A nanobody against acyl carrier protein, swap by swap

The nanobody covered a largely helical face of a bacterial acyl carrier protein, where a strip of hydrophobic side chains ran among aspartates and glutamates. All structures here were predicted, and every judgment about binding was computed from them rather than measured.

Target sequence: MADAVFEKVRKIIVEQLGVEDDEVTLESSFIDDLGADSLDIVELIMALEEEFDIEIPDSEAEKISTVGDAVEYIKNNS

Starting nanobody: AVQLQASGGGFVQPGGSLRLSCAASGFTISDASMGWFRQAPGKEREFVSYISAGDGRTYYEDSVKGRFTISRDNSKNTVYLQMNSLRAEDTATYYCAARLRDGRTPRGPLYWGQGTQVTVSS

Computed backbone of the complex, before any changes:
């Protein structure tokens, strides 16, 4: 069964980072596995806030290292 | 070649103001996502402010919201960071960064400018 939040998050990551769909899993690290740099992280956070109409405070953004971390935050706060 | 030149740092008392400039060459700033980052001694570089390519949407880290304003002047090909109500914790080397965005190509490299020092002290 496809996870709707995960699928939306994956689409954003593919678009922003230029990675392949199959490189994006819940275990993928933004920096280590997907090659995100400092500006990518900012843009990803902005895109997630916009897509899901949520706020991600800096203290919570610091805790987001993997795609799964982002998906869990969104599920708990949307 | 793509170059970013940050300037405008200095010494200022708490509550004071400074305006940082990031002059760009080798690209048109409205074609790039740009941002300001800062690094205090012994700490990791942290995000401060962002302005998007195209429509110029802005974003700020929580601690600077309401005090700092990022803007751009396309006629001077320069991005600014207006820093008001400065605090001691704003003391850091400030860096500007840019990535060209055209919306349909693989993302390009991140370019960094030289740092400019901001010191907030009584």
């Amino acid at each position: 069964m496809a996870d709707a939040v995960f699928e939306k998050v994956r689409k954003i990551i593919v678009e922003q980072l230029g990675v392949e769909d199959d490189e994006v899993t819940l275990e993928s690290s933004f920096i280590d596995d997907l090659g995100a740099d400092s500006l990518d992280i900012v843009e990803l956070i902005m895109a997630l806030e916009e897509e899901f109409d949520i706020e991600i405070p800096d203290s919570e953004a610091e805790k987001i290292s993997t795609v799964g971390d982002a998906v869990e935050y969104i599920k708990n706060n949307s | 070649a793509v170059q970013l030149q940050a300037s405008g740092g200095g010494f200022v008392q708490p509550g004071g103001s400074l305006r940082l400039s990031c002059a760009a060459s080798g690209f048109t700033i409205s074609d790039a996502s740009m941002g300001w980052f800062r690094q205090a001694p012994g700490k990791e570089r942290e995000f401060v402010s962002y302005i998007s390519a195209g429509d110029g949407r802005t974003y700020y880290e929580d601690s600077v919201k309401g005090r700092f304003t990022i803007s751009r002047d396309n006629s001077k090909n320069t991005v600014y960071l207006q820093m008001n109500s400065l605090r001691a914790e704003d003391t850091a080397t400030y860096y500007c960064a840019a990535r060209l965005r055209d919306g349909r190509t693989p993302r390009g490299p991140l370019y960094w400018g030289q740092g400019t020092q901001v010191t907030v002290s009584s």

Residues are numbered sequentially along each chain, not by an antibody scheme. At the start, the binder's framework residues Phe37 and Phe47 and its CDR2 residue Tyr50 covered the target's Leu39, Val42 and Met46. Arginines in CDR3 paired with the target's Asp37, Asp40 and Glu43. Each variant was made from, and compared with, the best design so far, called the working design.

Swapping serine 33 to leucine in CDR1 left the nanobody a far weaker predicted binder. Serine had hydrogen-bonded to the target's Glu43, whereas the leucine variant could not be placed reliably on the target. A bulky, branched side chain may have fitted poorly here.

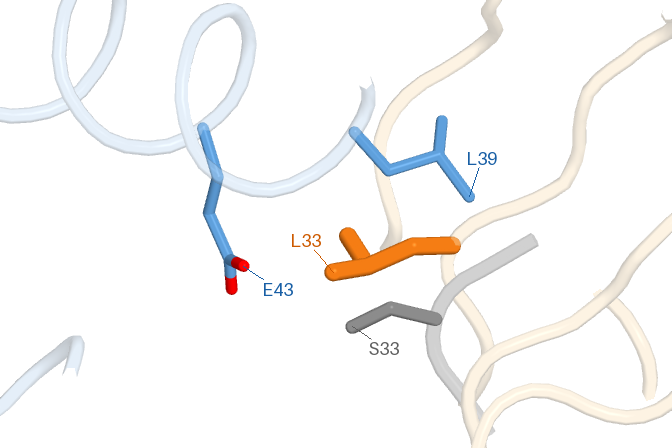
Serine 33 to leucine, with the old side chain gray, the new one orange, and the target's Leu39 and Glu43 blue. These views use one predicted model apiece and draw its polar contacts as dashes; the discussion ignores those that don't recur across predictions.

My read on serine 33 to methionine, arginine 99 to lysine and aspartate 102 to serine, made together, was a probable gain in predicted affinity. Met33 traded the serine's hydrogen bond for packing against the target's Leu39 and Glu43. In CDR3, Lys99 kept the salt bridges to the target's Asp37 and Asp40 and also packed against both, while position 102 had no steady contact before or after. The binder's Arg101 lost its salt bridge to target Glu43, but its Tyr59 gained hydrogen bonds to the target backbone. This comparison could not divide the credit, and all three swaps entered the working design.

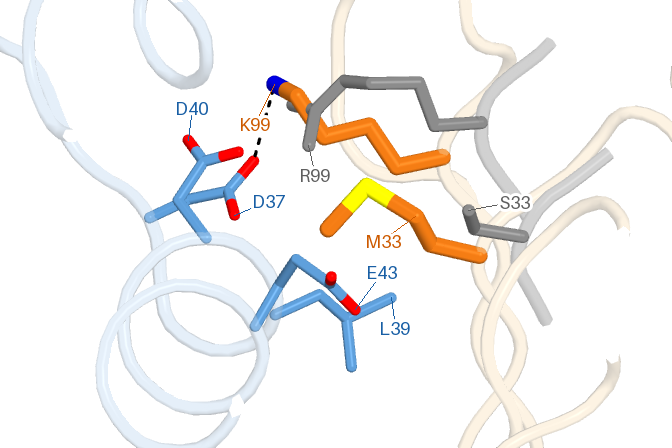
Arginine 99 to lysine and serine 33 to methionine, beside the target's Asp37, Leu39, Asp40 and Glu43.

For tyrosine 50 to tryptophan, arginine 57 to leucine and arginine 107 to tyrosine, the computed effect on binding was strongly unfavorable. Tyr50 had lain across the hydrophobic strip and hydrogen-bonded to the target's Glu43, with which Arg57 formed a salt bridge. Arg107 had bonded to the target backbone at Leu17 and Gly35. No trustworthy complex emerged, so crowding by tryptophan and the loss of positive charge were only possible explanations.

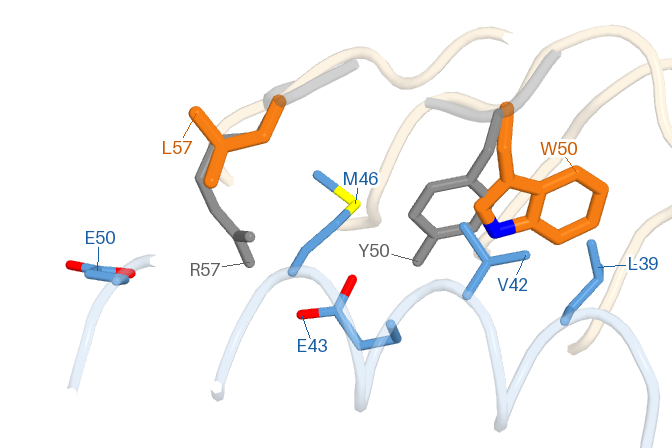
Tyrosine 50 to tryptophan and arginine 57 to leucine, laid onto the earlier pose near the target's Leu39, Val42, Glu43 and Met46.

The variant with threonine 58 to methionine and arginine 107 to lysine was predicted to engage the target less strongly than the working design did. Binder position 58 lost a glancing contact with the target's Met46. Lys107 only grazed the target's Gln16 and Asp40, without arginine's backbone hydrogen bonds, and the binder's Tyr59 lost its backbone bonds too. Arginine's broad tip can span carbonyls more readily than lysine's amine, though either swap could have caused the setback.

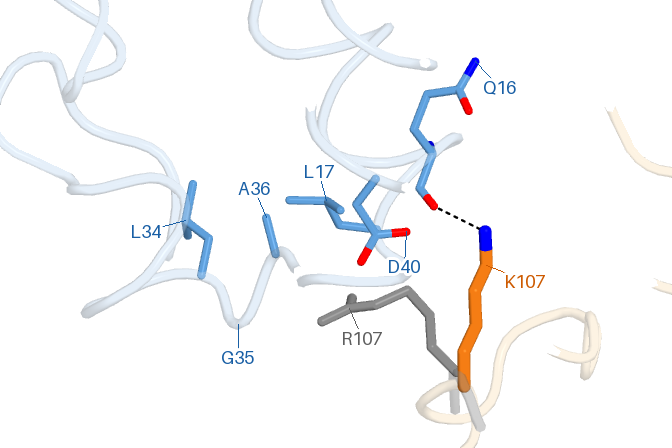
Arginine 107 to lysine, with the target's Gln16, Leu17, Gly35 and Asp40.

Next came tyrosine 59 to lysine with leucine 100 to valine, and modelled binding was enhanced. In CDR2, Tyr59 had packed broadly and bonded to the target backbone at Ile56 and Asp58. Lys59 gave up those bonds but still lay against the target's Val42 and Met46, and it formed a salt bridge with Glu49. A hydrocarbon stem with a charged tip plausibly suited this border between greasy and acidic surface. Position 100 made no steady contact either way, although an indirect contribution remained possible. Both swaps were carried forward.

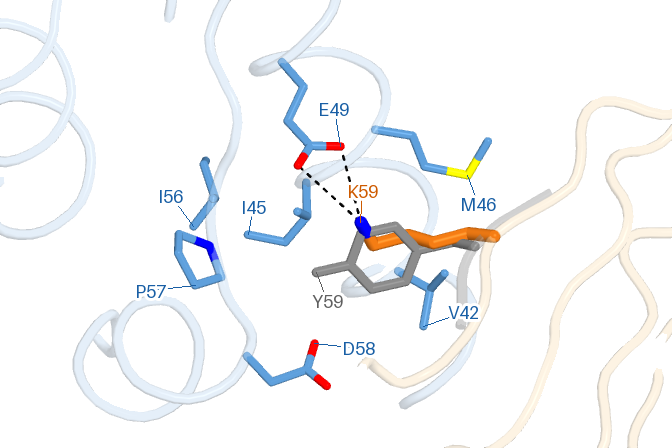
Tyrosine 59 to lysine, with the target's Val42, Met46, Glu49, Ile56 and Asp58.

Per the model, arginine 101 to lysine probably left recognition of the target intact. This CDR3 arginine had only brushed the target's Gln16, and lysine kept the charge while making no steady contact. The working design retained arginine.

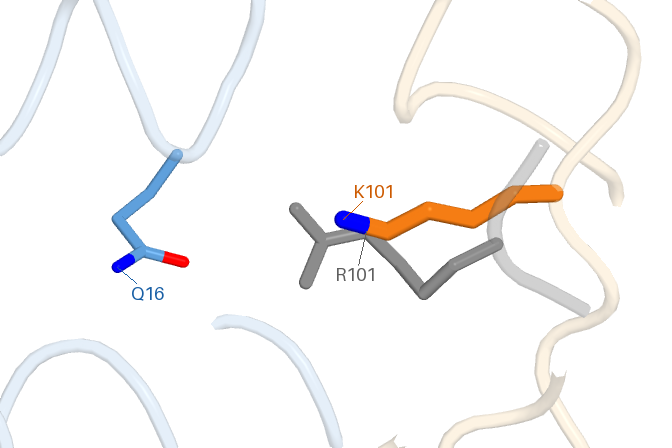
Arginine 101 to lysine, near the target's Gln16.

Returning lysine 99 to arginine left the nanobody a weaker predicted binder. Arginine still formed salt bridges with the target's Asp37 and Asp40 but lost lysine's packing against them, and a new bridge from the binder's Arg107 to Asp40 did not compensate. This single swap showed that Lys99 mattered in its own right, presumably through fit, since the charge was unchanged.

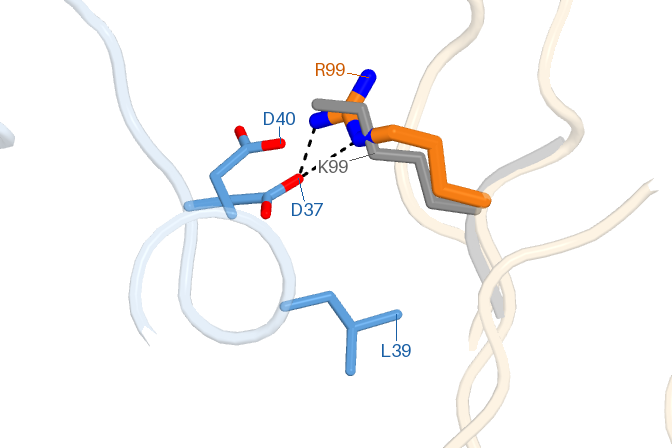
Lysine 99 to arginine, with the target's Asp37, Leu39 and Asp40.

I read proline 109 to glutamate as a probable gain in computed affinity. Neither side chain at this CDR3 position touched the target steadily, so the contacts did not explain the result. Glu109 joined the working design.

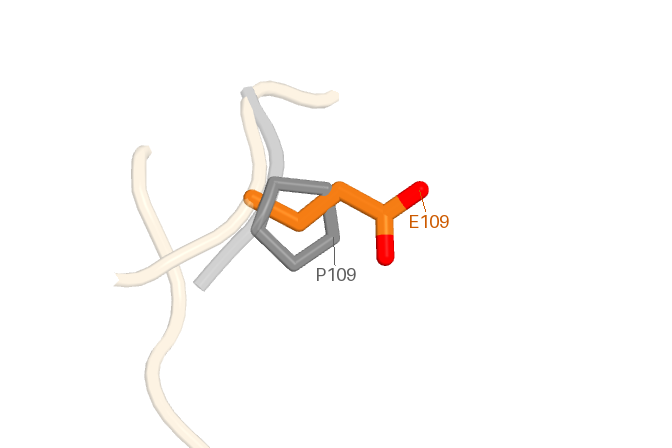
Proline 109 to glutamate, with no target residue close enough to be drawn.

Arginine 101 to lysine was tried again in this new background, and its predicted effect on binding was essentially null. Once more, only a faint touch on the target's Gln16 disappeared, and Arg101 stayed.

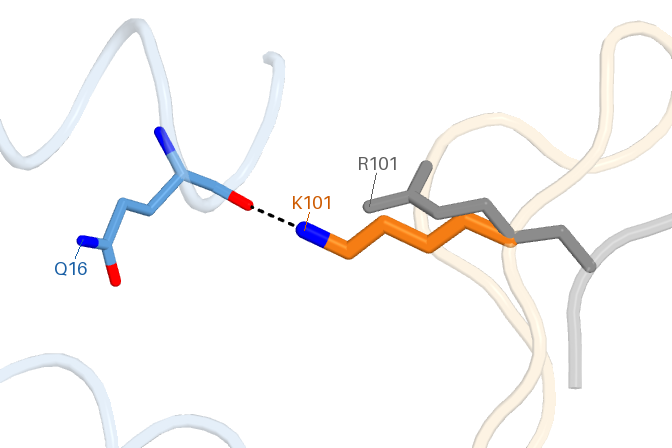
The repeated swap of arginine 101 to lysine, beside the target's Gln16.

The tyrosine 50 to leucine variant was modelled as engaging the target far less strongly than the working design. Leucine still reached the target's Val42 and Met46, but no longer packed against Leu39 or Glu43 and had no hydroxyl to bond with the latter. The binder's Arg57 also lost its salt bridge to that glutamate. Hydrophobic character alone was apparently insufficient where tyrosine had supplied both breadth and a polar tip.

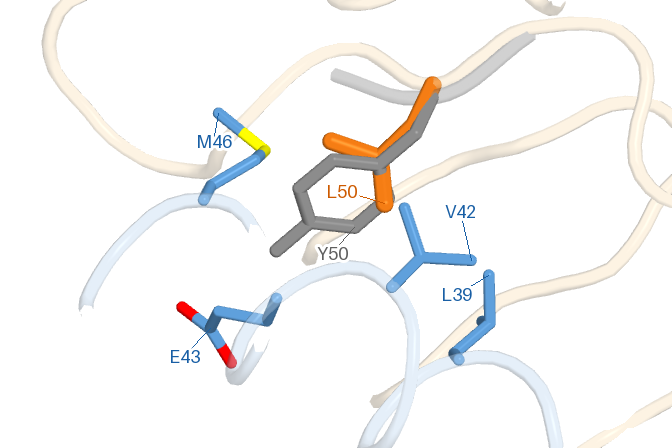
Tyrosine 50 to leucine, with the target's Leu39, Val42, Glu43 and Met46.

Methionine 33 to glycine, lysine 59 to tyrosine and lysine 99 to arginine were examined together, and predicted binding was greatly diminished. Gly33 scarcely reached the target's Leu39 and Glu43. Tyr59 regained its backbone hydrogen bonds at the expense of the salt bridge to target Glu49, and Arg99 again kept its salt bridges without the packing. The drop exceeded that seen for Arg99 alone, suggesting that one or both of the other swaps also hurt.

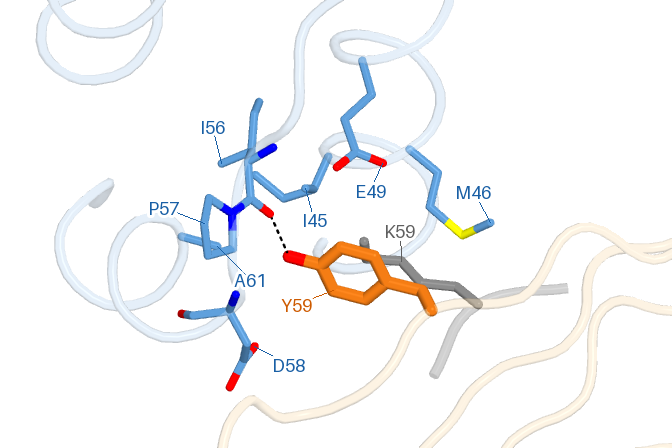
Lysine 59 to tyrosine, with the target's Ile45, Met46, Glu49, Ile56 and Asp58.

According to the model, methionine 34 to alanine with glycine 35 to tryptophan probably impaired recognition severely. Both original CDR1 residues had lain just within reach of the target's Leu39, and the variant had no dependable docked position. Methionine here usually points into a nanobody's core, and tryptophan needs far more room than glycine, so either a disturbed fold or a clash was plausible.

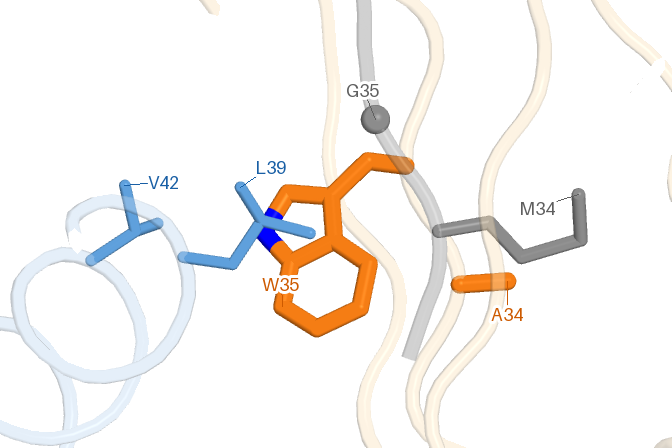
Glycine 35 to tryptophan and methionine 34 to alanine, near the target's Leu39 and Val42.

Threonine 58 to tryptophan with lysine 99 to histidine left a binder expected to be much weaker. Trp58, like threonine, only skimmed the target's Met46. His99 hydrogen-bonded to the target's Asp37 and packed against it and Leu39, but the salt bridges to Asp37 and Asp40 were gone. Histidine is shorter than lysine and mostly neutral, making it the likelier cause, though it was not tested alone.

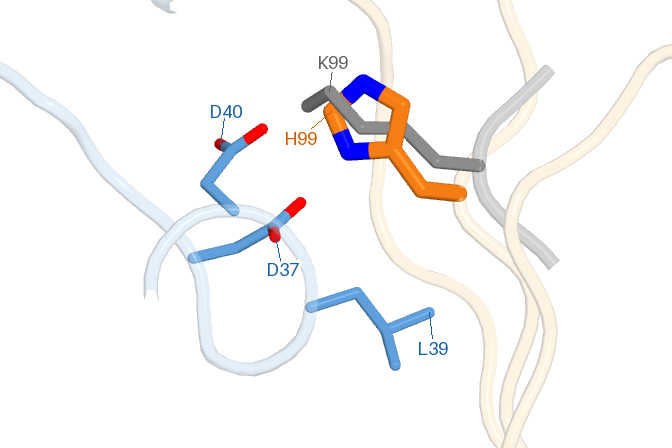
Lysine 99 to histidine, with the target's Asp37, Leu39 and Asp40.

My reading of tyrosine 50 to valine, lysine 59 to valine and alanine 97 to isoleucine was that predicted affinity probably fell a long way. The complex was too uncertain to inspect. Short valines could not have reproduced Tyr50's hydrogen bond to target Glu43 or Lys59's salt bridge to target Glu49, and isoleucine added bulk where Ala97 had just grazed target Leu39. Any of these might have contributed.

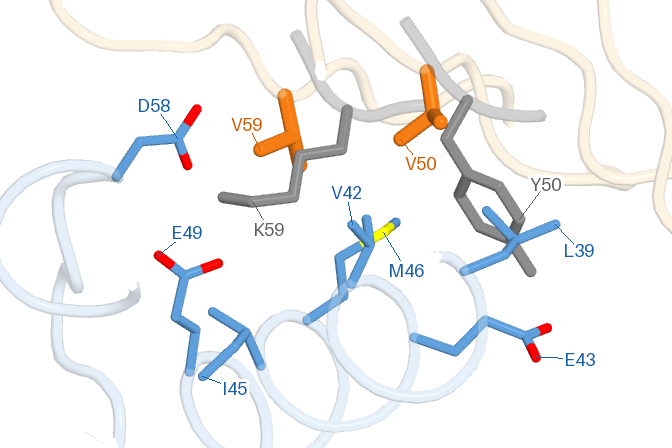
Tyrosine 50 to valine and lysine 59 to valine, with the target's Leu39, Val42, Glu43, Met46 and Glu49.

The computed effect of serine 52 to tyrosine with lysine 99 to asparagine was strongly unfavorable to binding. In CDR2, Ser52 had made only slight contact with the target's Glu43, and a ring there may have caused crowding. Neutral asparagine could not replace lysine's salt bridges to the target's Asp37 and Asp40. With no convincing placement of the variant, both explanations remained inferences.

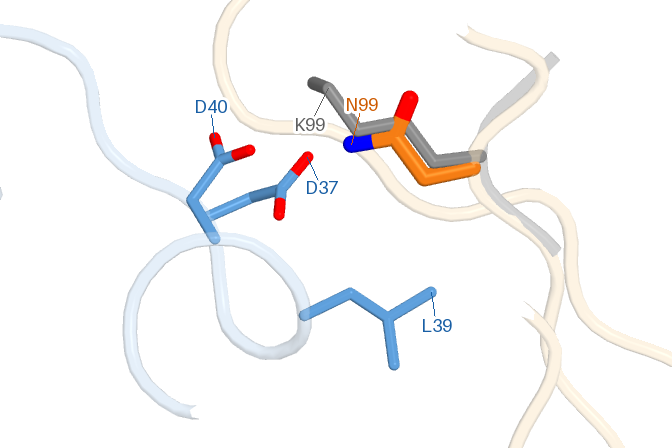
Lysine 99 to asparagine, laid onto the earlier pose beside the target's Asp37, Leu39 and Asp40.

The variant returning methionine 33 to serine engaged the target less strongly, in the prediction, than the working design did. Serine recovered its hydrogen bond to the target's Glu43 but lost methionine's packing there and on Leu39. The binder's Arg57 also lost its salt bridge, and Lys59 and Lys99 each lost some packing. Methionine was kept, its flexible, unbranched chain seemingly filling a space that serine left open and leucine fitted badly.

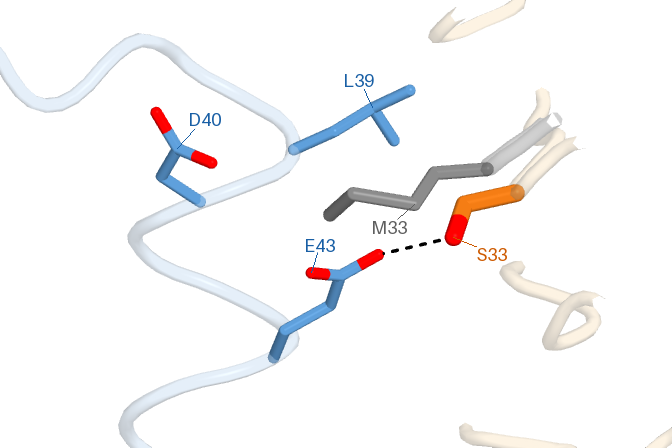
Methionine 33 to serine, with the target's Leu39, Asp40 and Glu43.

The best design overall therefore differed from the start by Met33, Lys59, Lys99, Val100, Ser102 and Glu109. It was predicted to bind far better than the starting nanobody, with a confidently modelled interface.

Final nanobody: AVQLQASGGGFVQPGGSLRLSCAASGFTISDAMMGWFRQAPGKEREFVSYISAGDGRTKYEDSVKGRFTISRDNSKNTVYLQMNSLRAEDTATYYCAAKVRSGRTPRGELYWGQGTQVTVSS

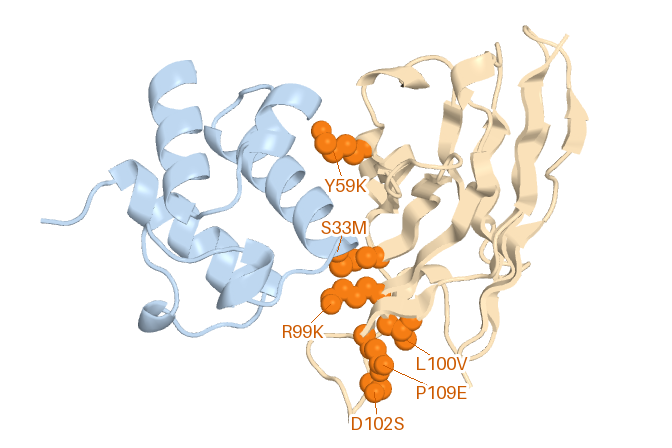
The whole final complex, with the target pale blue, the binder pale orange, and the side chains that differ from the start as orange spheres.

The predictions favored a binder that covered the target's Leu39, Val42 and Met46 while pairing with the surrounding acids. Single swaps gave the clearest support to three binder residues: Tyr50 spanning the strip and bonding to target Glu43, flexible Met33 against target Leu39 and Glu43, and Lys99 against target Asp37 and Asp40. The binder's Lys59, reaching target Glu49, was favored only in combination with other swaps. The same caution applied to keeping Arg57 against target Glu43 and Arg107 against the target backbone. The binder's Phe37, Phe47 and Leu110 supplied further packing but were never varied, while its Glu109 helped for no visible reason.

The predictions disfavored leucine at binder position 50, serine or leucine at 33, and even arginine at 99. Combinations that removed the charge at 99 or added bulk at 35, 52 or 97 also fared badly. Position 101, at the fringe, accepted either arginine or lysine, but within the interface this acidic target appeared to reward positive charge most when the side chain carrying it also packed well.